Redesigning a minibinder against the ribonuclease P protein component

The target was the ribonuclease P protein component from the Terrabacteria group: MLPKHNRLRRSRDFSAVYRQGRKAVSAHLVVRVWALPAQSGPAGDRPAGPSPHNASQPGPQIGIVVSLKVHKRAVVRNRLKRRVRAALRTLLPRLHPALWVVINLRPEATQCEYGEFLRELEQLFTTLEVLHGHS

The starting design was a 66-residue minibinder: QKRRKSMKEILFRIAEYYAKKQGDEDVSYLYKIFGEPDDEKTLNILAEVLYELYGDEFVKLYKKLQ

The site combined exposed hydrophobic side chains with plenty of positive charge. A target helix presented S11, F14, S15, Y18 and R19, the target's strands contributed K23, V30, R32, V65 and N104, and its stretch from V66 to K69 offered both side chains and backbone. The binder met this surface mainly with its second and third helices. All structures here were computed, and every binding outcome is a prediction from a modelled interface, not a measurement.

The first design changed the binder's Y to F at position 29, L to Y at 30 and E to Y at 48. Once these were introduced, the predicted interaction weakened sharply. In the second helix, Y29 had hydrogen bonded to the backbone of target R9 and S11, and L30 had rested against target Y18. In the third, E48 had formed salt bridges with target K23 and R32. Losing that charge was a plausible cost, but the variant could not be placed reliably, and no single change could be blamed. The starting sequence remained the working design.

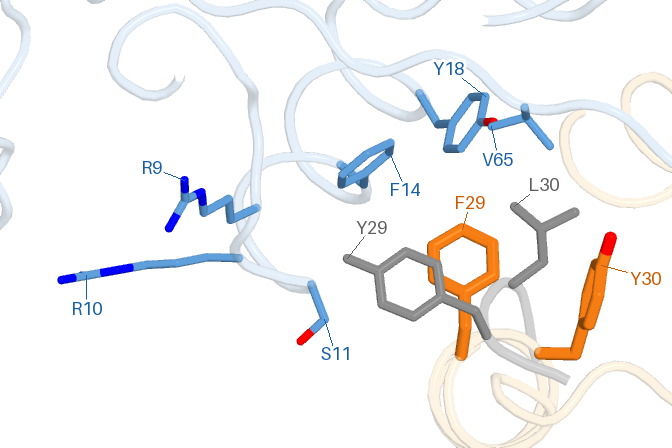
Y to F at 29 and L to Y at 30, overlaid on the earlier pose, with old side chains gray, new ones orange and target residues, including S11, F14 and Y18, blue. The close-ups each come from a single predicted structure, whose polar contacts are dashed; the description keeps to bonds found in a majority of the models.

Next came G to S at position 23, E to M at 52 and E to D at 57. The computed verdict was greatly reduced binding, with no dependable placement. The binder's loop residue G23 had only grazed target L68, while E57, in the fourth helix, had paired with target K69. E52, in the third helix, had bridged target K23 and R32, lain against V30 and hydrogen bonded to N104. Methionine could offer packing there, but no charge.

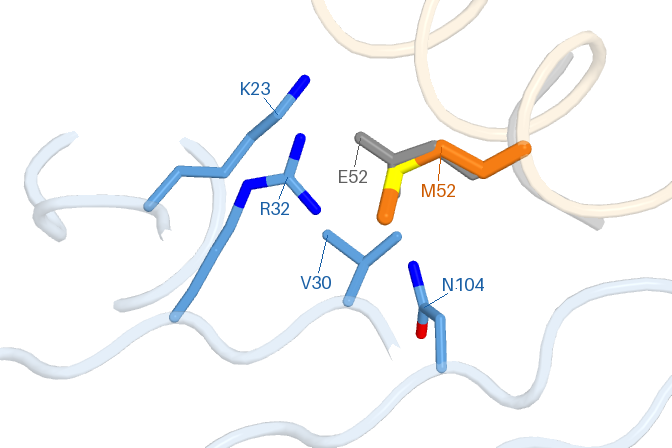
E to M at 52, overlaid on the earlier pose beside target K23, V30, R32 and N104.

With L to T at position 30, F to L at 34 and Y to H at 54, interaction was predicted to be strongly disfavoured. Binder L30 and F34 had both leaned on target Y18, and Y54 on target S67 and K69. The binder now sat differently, with T30 hydrogen bonding to target Y114, L34 against target T90, and H54 without a steady partner. Trimming the hydrophobic cover of Y18 may have undermined the original arrangement.

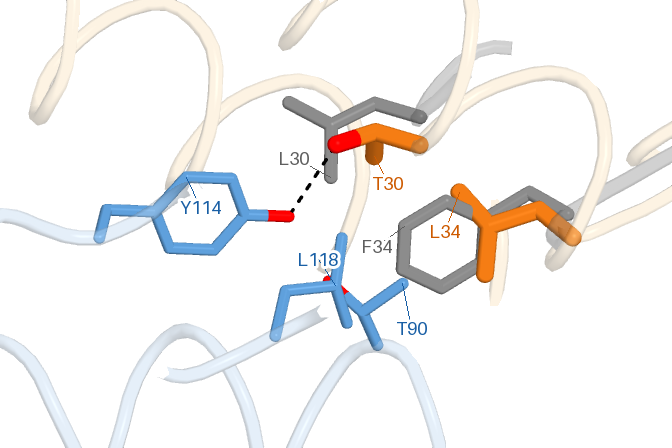
L to T at 30 and F to L at 34 near target T90, Y114 and L118, with the old binder overlaid on the new pose.

Y to I at position 29 with E to N at 52 gave a large loss in predicted affinity. No reliable complex emerged. Isoleucine removed the ring that had lain against target S11 and F14, and asparagine, although able to hydrogen bond, lacked the charge to pair with target K23 and R32.

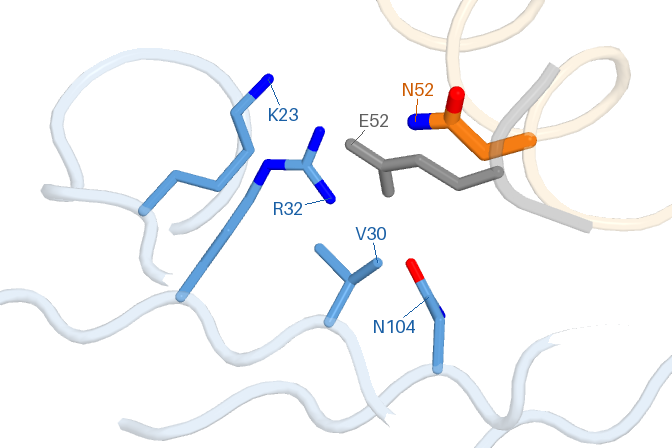
E to N at 52, with target K23, V30, R32 and N104.

The design with Q to L at position 22, Y to F at 29 and T to S at 42 was predicted to bind more tightly than the working design. L22, in the first helix, brushed target L68 as glutamine had, and S42, in the third, kept the hydrogen bond to target R19. F29 gave up tyrosine's hydrogen bonds but stayed against target S11 and F14, so the hydroxyl appeared dispensable. These contacts did not explain the gain. All three changes were carried forward.

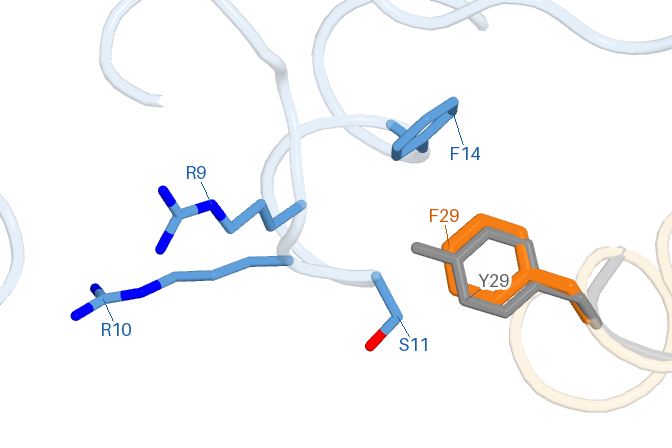
Y to F at 29, with target R9, R10, S11 and F14.

For E to F at position 52 with L to F at 53, predicted affinity fell steeply. Binder L53 had fitted against target V65 and N104, its backbone hydrogen bonding to target S67. Adjacent rings may have crowded the strands while also costing the salt bridges of E52, though the binder's placement was too uncertain to tell.

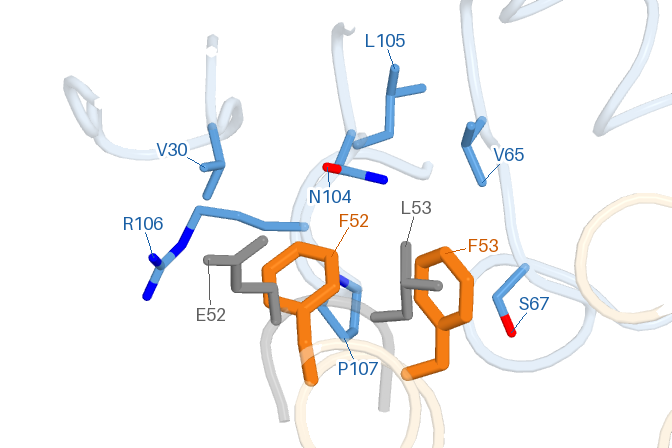
E to F at 52 and L to F at 53, with target V30, V65, S67 and N104.

Once E to R at position 52 was introduced alone, the modelled interaction weakened drastically, and no convincing pose remained. This isolated the position. A positive side chain now stood where an acid had paired with target K23 and R32, probably turning attraction into repulsion.

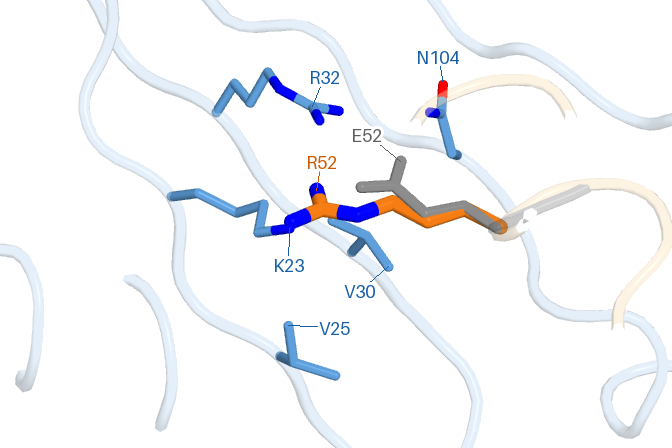
E to R at 52, overlaid on the earlier pose beside target K23, V30, R32 and N104.

The verdict on K to Q at position 21 with G to A at 35 was improved predicted binding. Position 21 lay in the first helix and 35 in a loop, and neither held a steady target contact before or after. Removing a positive charge near a basic target, or stiffening a loop, might have helped, but the contacts gave no answer. Both changes joined the working design.

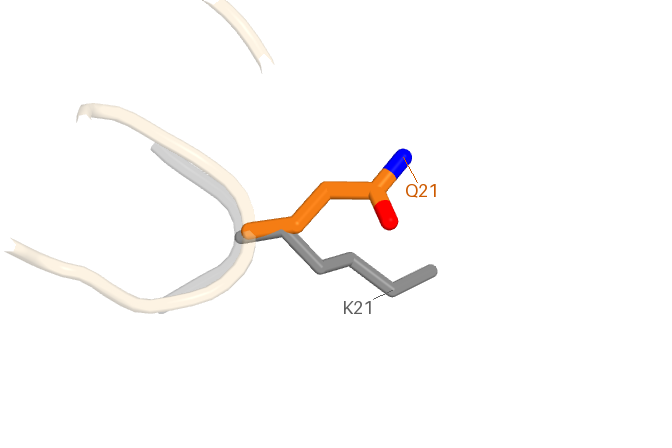
K to Q at 21, with no target residue close enough to draw.

With D to R at position 26, in the second helix, interaction was predicted to be disfavoured. In the working design, D26 touched target V65, hydrogen bonded to the backbone of V66 and formed a salt bridge with K81. Arginine kept only the V65 contact and brought its positive charge near K81, a likely penalty. Elsewhere, binder F34 gained contact with target R19, but I33 lost target F14 and I45 lost target Y18.

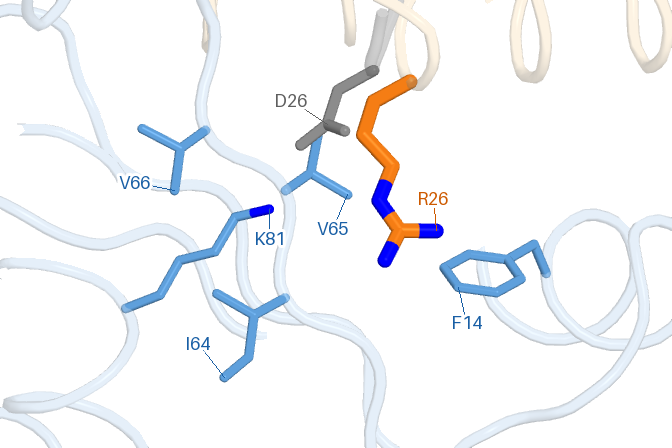
D to R at 26, with target F14, V65, V66 and K81.

E to D at position 52 produced a large loss in computed affinity. Aspartate still bridged target K23 and R32 and still met V30, but the hydrogen bond to target N104 was gone. Charge alone was apparently insufficient: glutamate's extra methylene seemed to let the carboxylate reach all its partners at once.

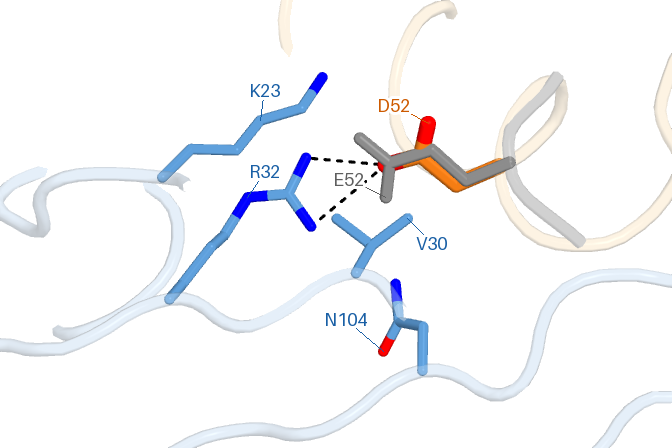
E to D at 52, with target K23, V30, R32 and N104.

The design with D to G at position 26 was predicted to bind about as tightly as the working design, and was not kept. Glycine only skimmed target V65 and lost the bonds to target V66 and K81, while binder F34 picked up target R19. Either that compensated, or aspartate had contributed less than its contacts suggested.

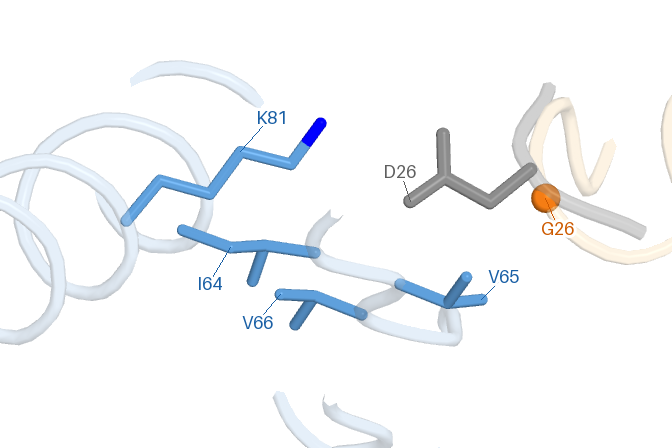
D to G at 26, with target I64, V65, V66 and K81.

For D to E at position 26, predicted affinity went up. Glutamate preserved the contact with target V65, the hydrogen bond to the V66 backbone and the salt bridge with K81, and it also settled against V66. The longer side chain probably made the same polar interactions with a snugger fit. E26 entered the working design.

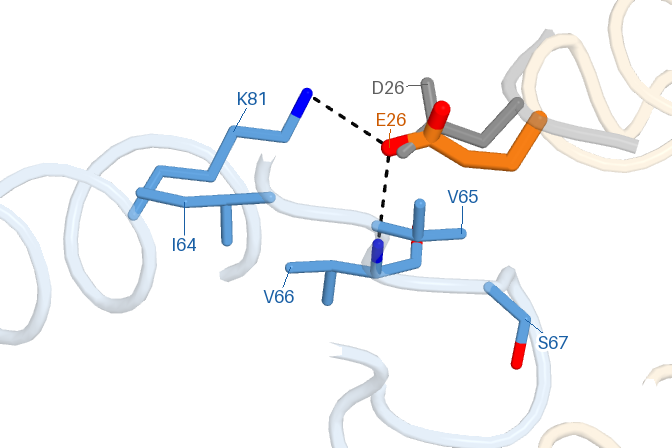
D to E at 26, with target V65, V66, S67 and K81.

Once L to V at position 22, D to L at 24 and Y to L at 54 were introduced, the predicted interaction weakened severely, leaving no trustworthy pose. L22 had been peripheral, but the loop residue D24 had nestled against target S67 and L68 and hydrogen bonded to the L68 backbone. A leucine side chain could not make that bond, and losing the Y54 ring beside target S67 and K69 may have added to the cost.

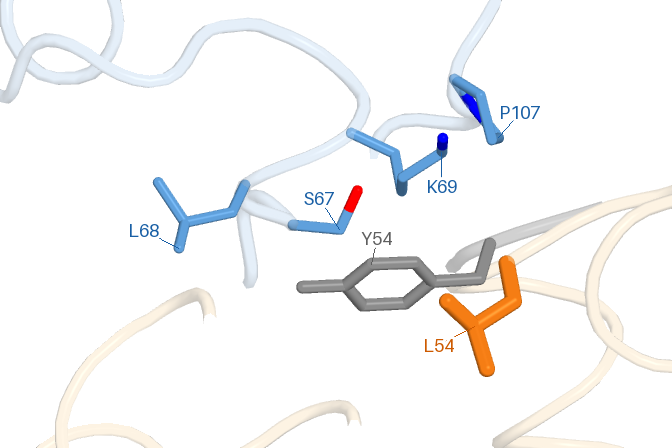
Y to L at 54, with target S67, L68, K69 and P107.

The computed verdict on V to K at position 49 was much reduced binding. From the third helix, V49 had pressed against target Y18, alongside binder L30, I33, F34 and I45. The variant could not be positioned with confidence, but a long, charged side chain presumably suited neither that hydrophobic cluster nor the basic surface nearby.

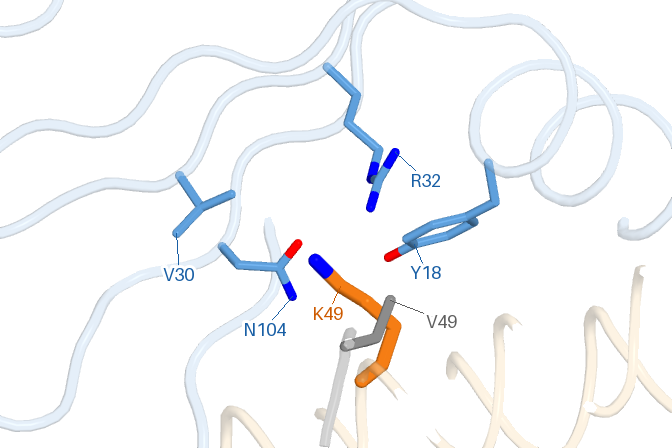
V to K at 49, with target Y18, V30, R32 and N104.

With L to I at position 22, E to V at 26 and K to Q at 41, predicted binding was essentially unaffected. I22 made firmer contact with target L68, whereas V26 kept target V65 but lost V66 and K81. Position 41, in the third helix, still only grazed target R19. Gains and losses may have cancelled, and the working design stayed as it was.

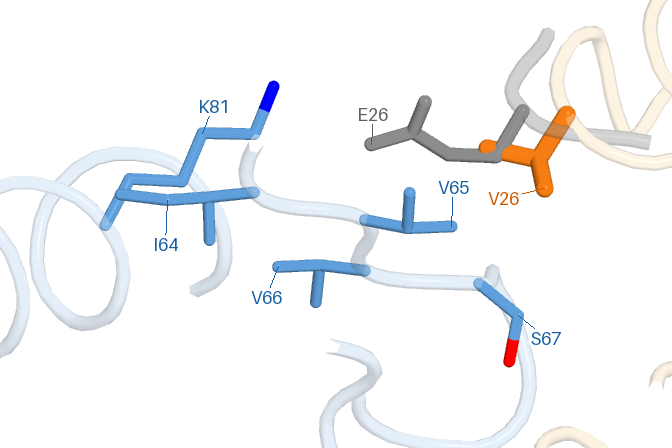
E to V at 26, with target V65, V66, S67 and K81.

P to W at position 37 with L to T at 53 brought a large loss in predicted affinity. In the loop, P37 had scarcely reached target R19; W37 lay against it and hydrogen bonded to target S15, and binder D39 gained a salt bridge with R19. T53, however, lost leucine's hold on target V65 and N104 and its backbone bond to S67. The hydrogen bonds from E26 to target V66 and from E52 to target N104 also disappeared, as did the contact of Y54 with target S67. New contacts at the edge apparently could not offset a loosened centre.

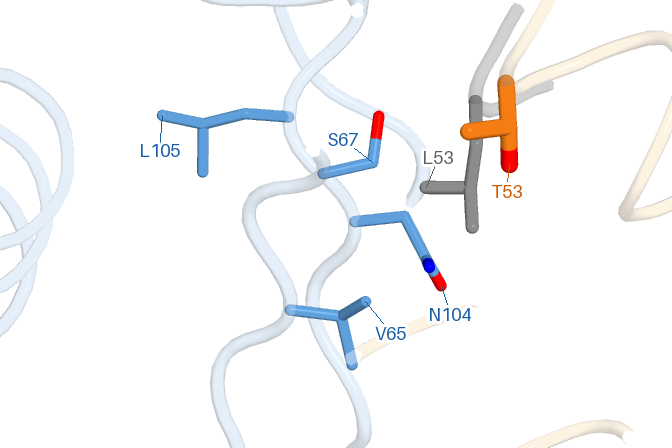
L to T at 53, with target V65, S67, N104 and L105.

The design with D to I at position 24 and E to P at 52 was predicted to bind far less tightly than the working design. It had no well-defined pose. Both acids were gone, one from beside target L68 and the other from target K23, R32 and N104, and proline may also have distorted the third helix.

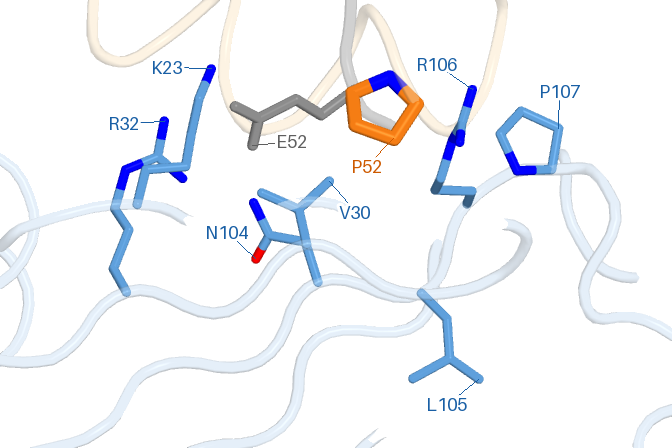
E to P at 52, overlaid on the earlier pose beside target K23, V30, R32 and N104.

For D to V at position 24 with D to F at 39, predicted affinity dropped sharply. F39 reached target R19 from a previously unengaged loop position, and binder F29 gained target V65. But V24 no longer held target S67 or L68, and E26 lost its contacts with target V65 and V66. This suggested that D24 helped seat that part of the binder, although it was never changed alone.

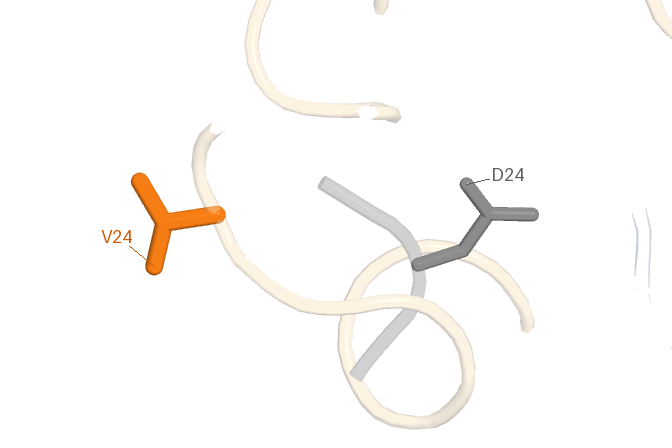
D to V at 24, with the old binder overlaid on the new pose and no target residue close enough to draw.

Once E to K at position 48, L to V at 53 and Y to F at 54 were introduced, the modelled interaction weakened greatly, with no credible placement. Lysine reversed a charge facing target K23 and R32, valine shortened the side chain that had met target V65 and N104, and phenylalanine removed a hydroxyl near target S67 and K69. Their separate effects could not be resolved.

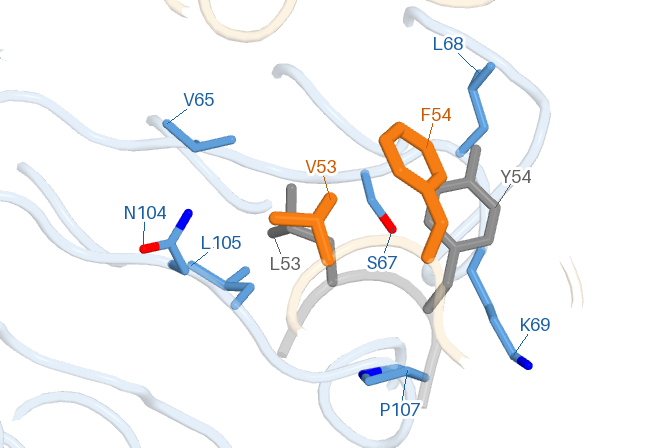
L to V at 53 and Y to F at 54, with target V65, S67, K69 and N104.

The best design overall carried K to Q at position 21, Q to L at 22, D to E at 26, Y to F at 29, G to A at 35 and T to S at 42. It was predicted to bind far better than the start, through a confidently modelled interface.

Its sequence was: QKRRKSMKEILFRIAEYYAKQLGDEEVSFLYKIFAEPDDEKSLNILAEVLYELYGDEFVKLYKKLQ

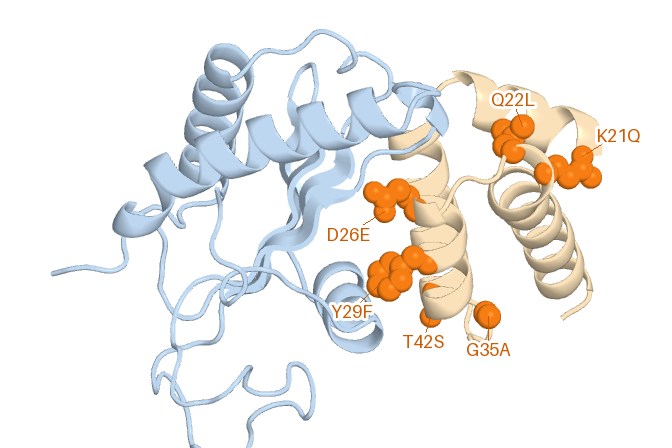
The final complex, with the target pale blue, the binder pale orange and side chains that differ from the start as orange spheres.

Taken together, the predictions favoured a binder with a hydrophobic face for the target's helix and well-placed acids for its basic residues. Binder L30, I33, F34, I45 and V49 surrounded target Y18, F29 laid a ring against target S11 and F14, and a small hydroxyl side chain at 42 reached target R19. Glutamates at 48 and 52 paired with target K23 and R32. E52, which also reached target N104, was the clearest requirement, since even aspartate fared much worse.

Along target V65 to K69, the predictions favoured keeping binder D24, L53, Y54 and E57, though that evidence came from combined changes. Position 26 was more forgiving: glutamate improved on aspartate, glycine matched aspartate, and valine was tolerated alongside other changes. The predictions argued against positive charge at 26, 49 or 52, and probably at 48, and against trading the established contacts at 24 or 53 for new aromatic ones near target R19.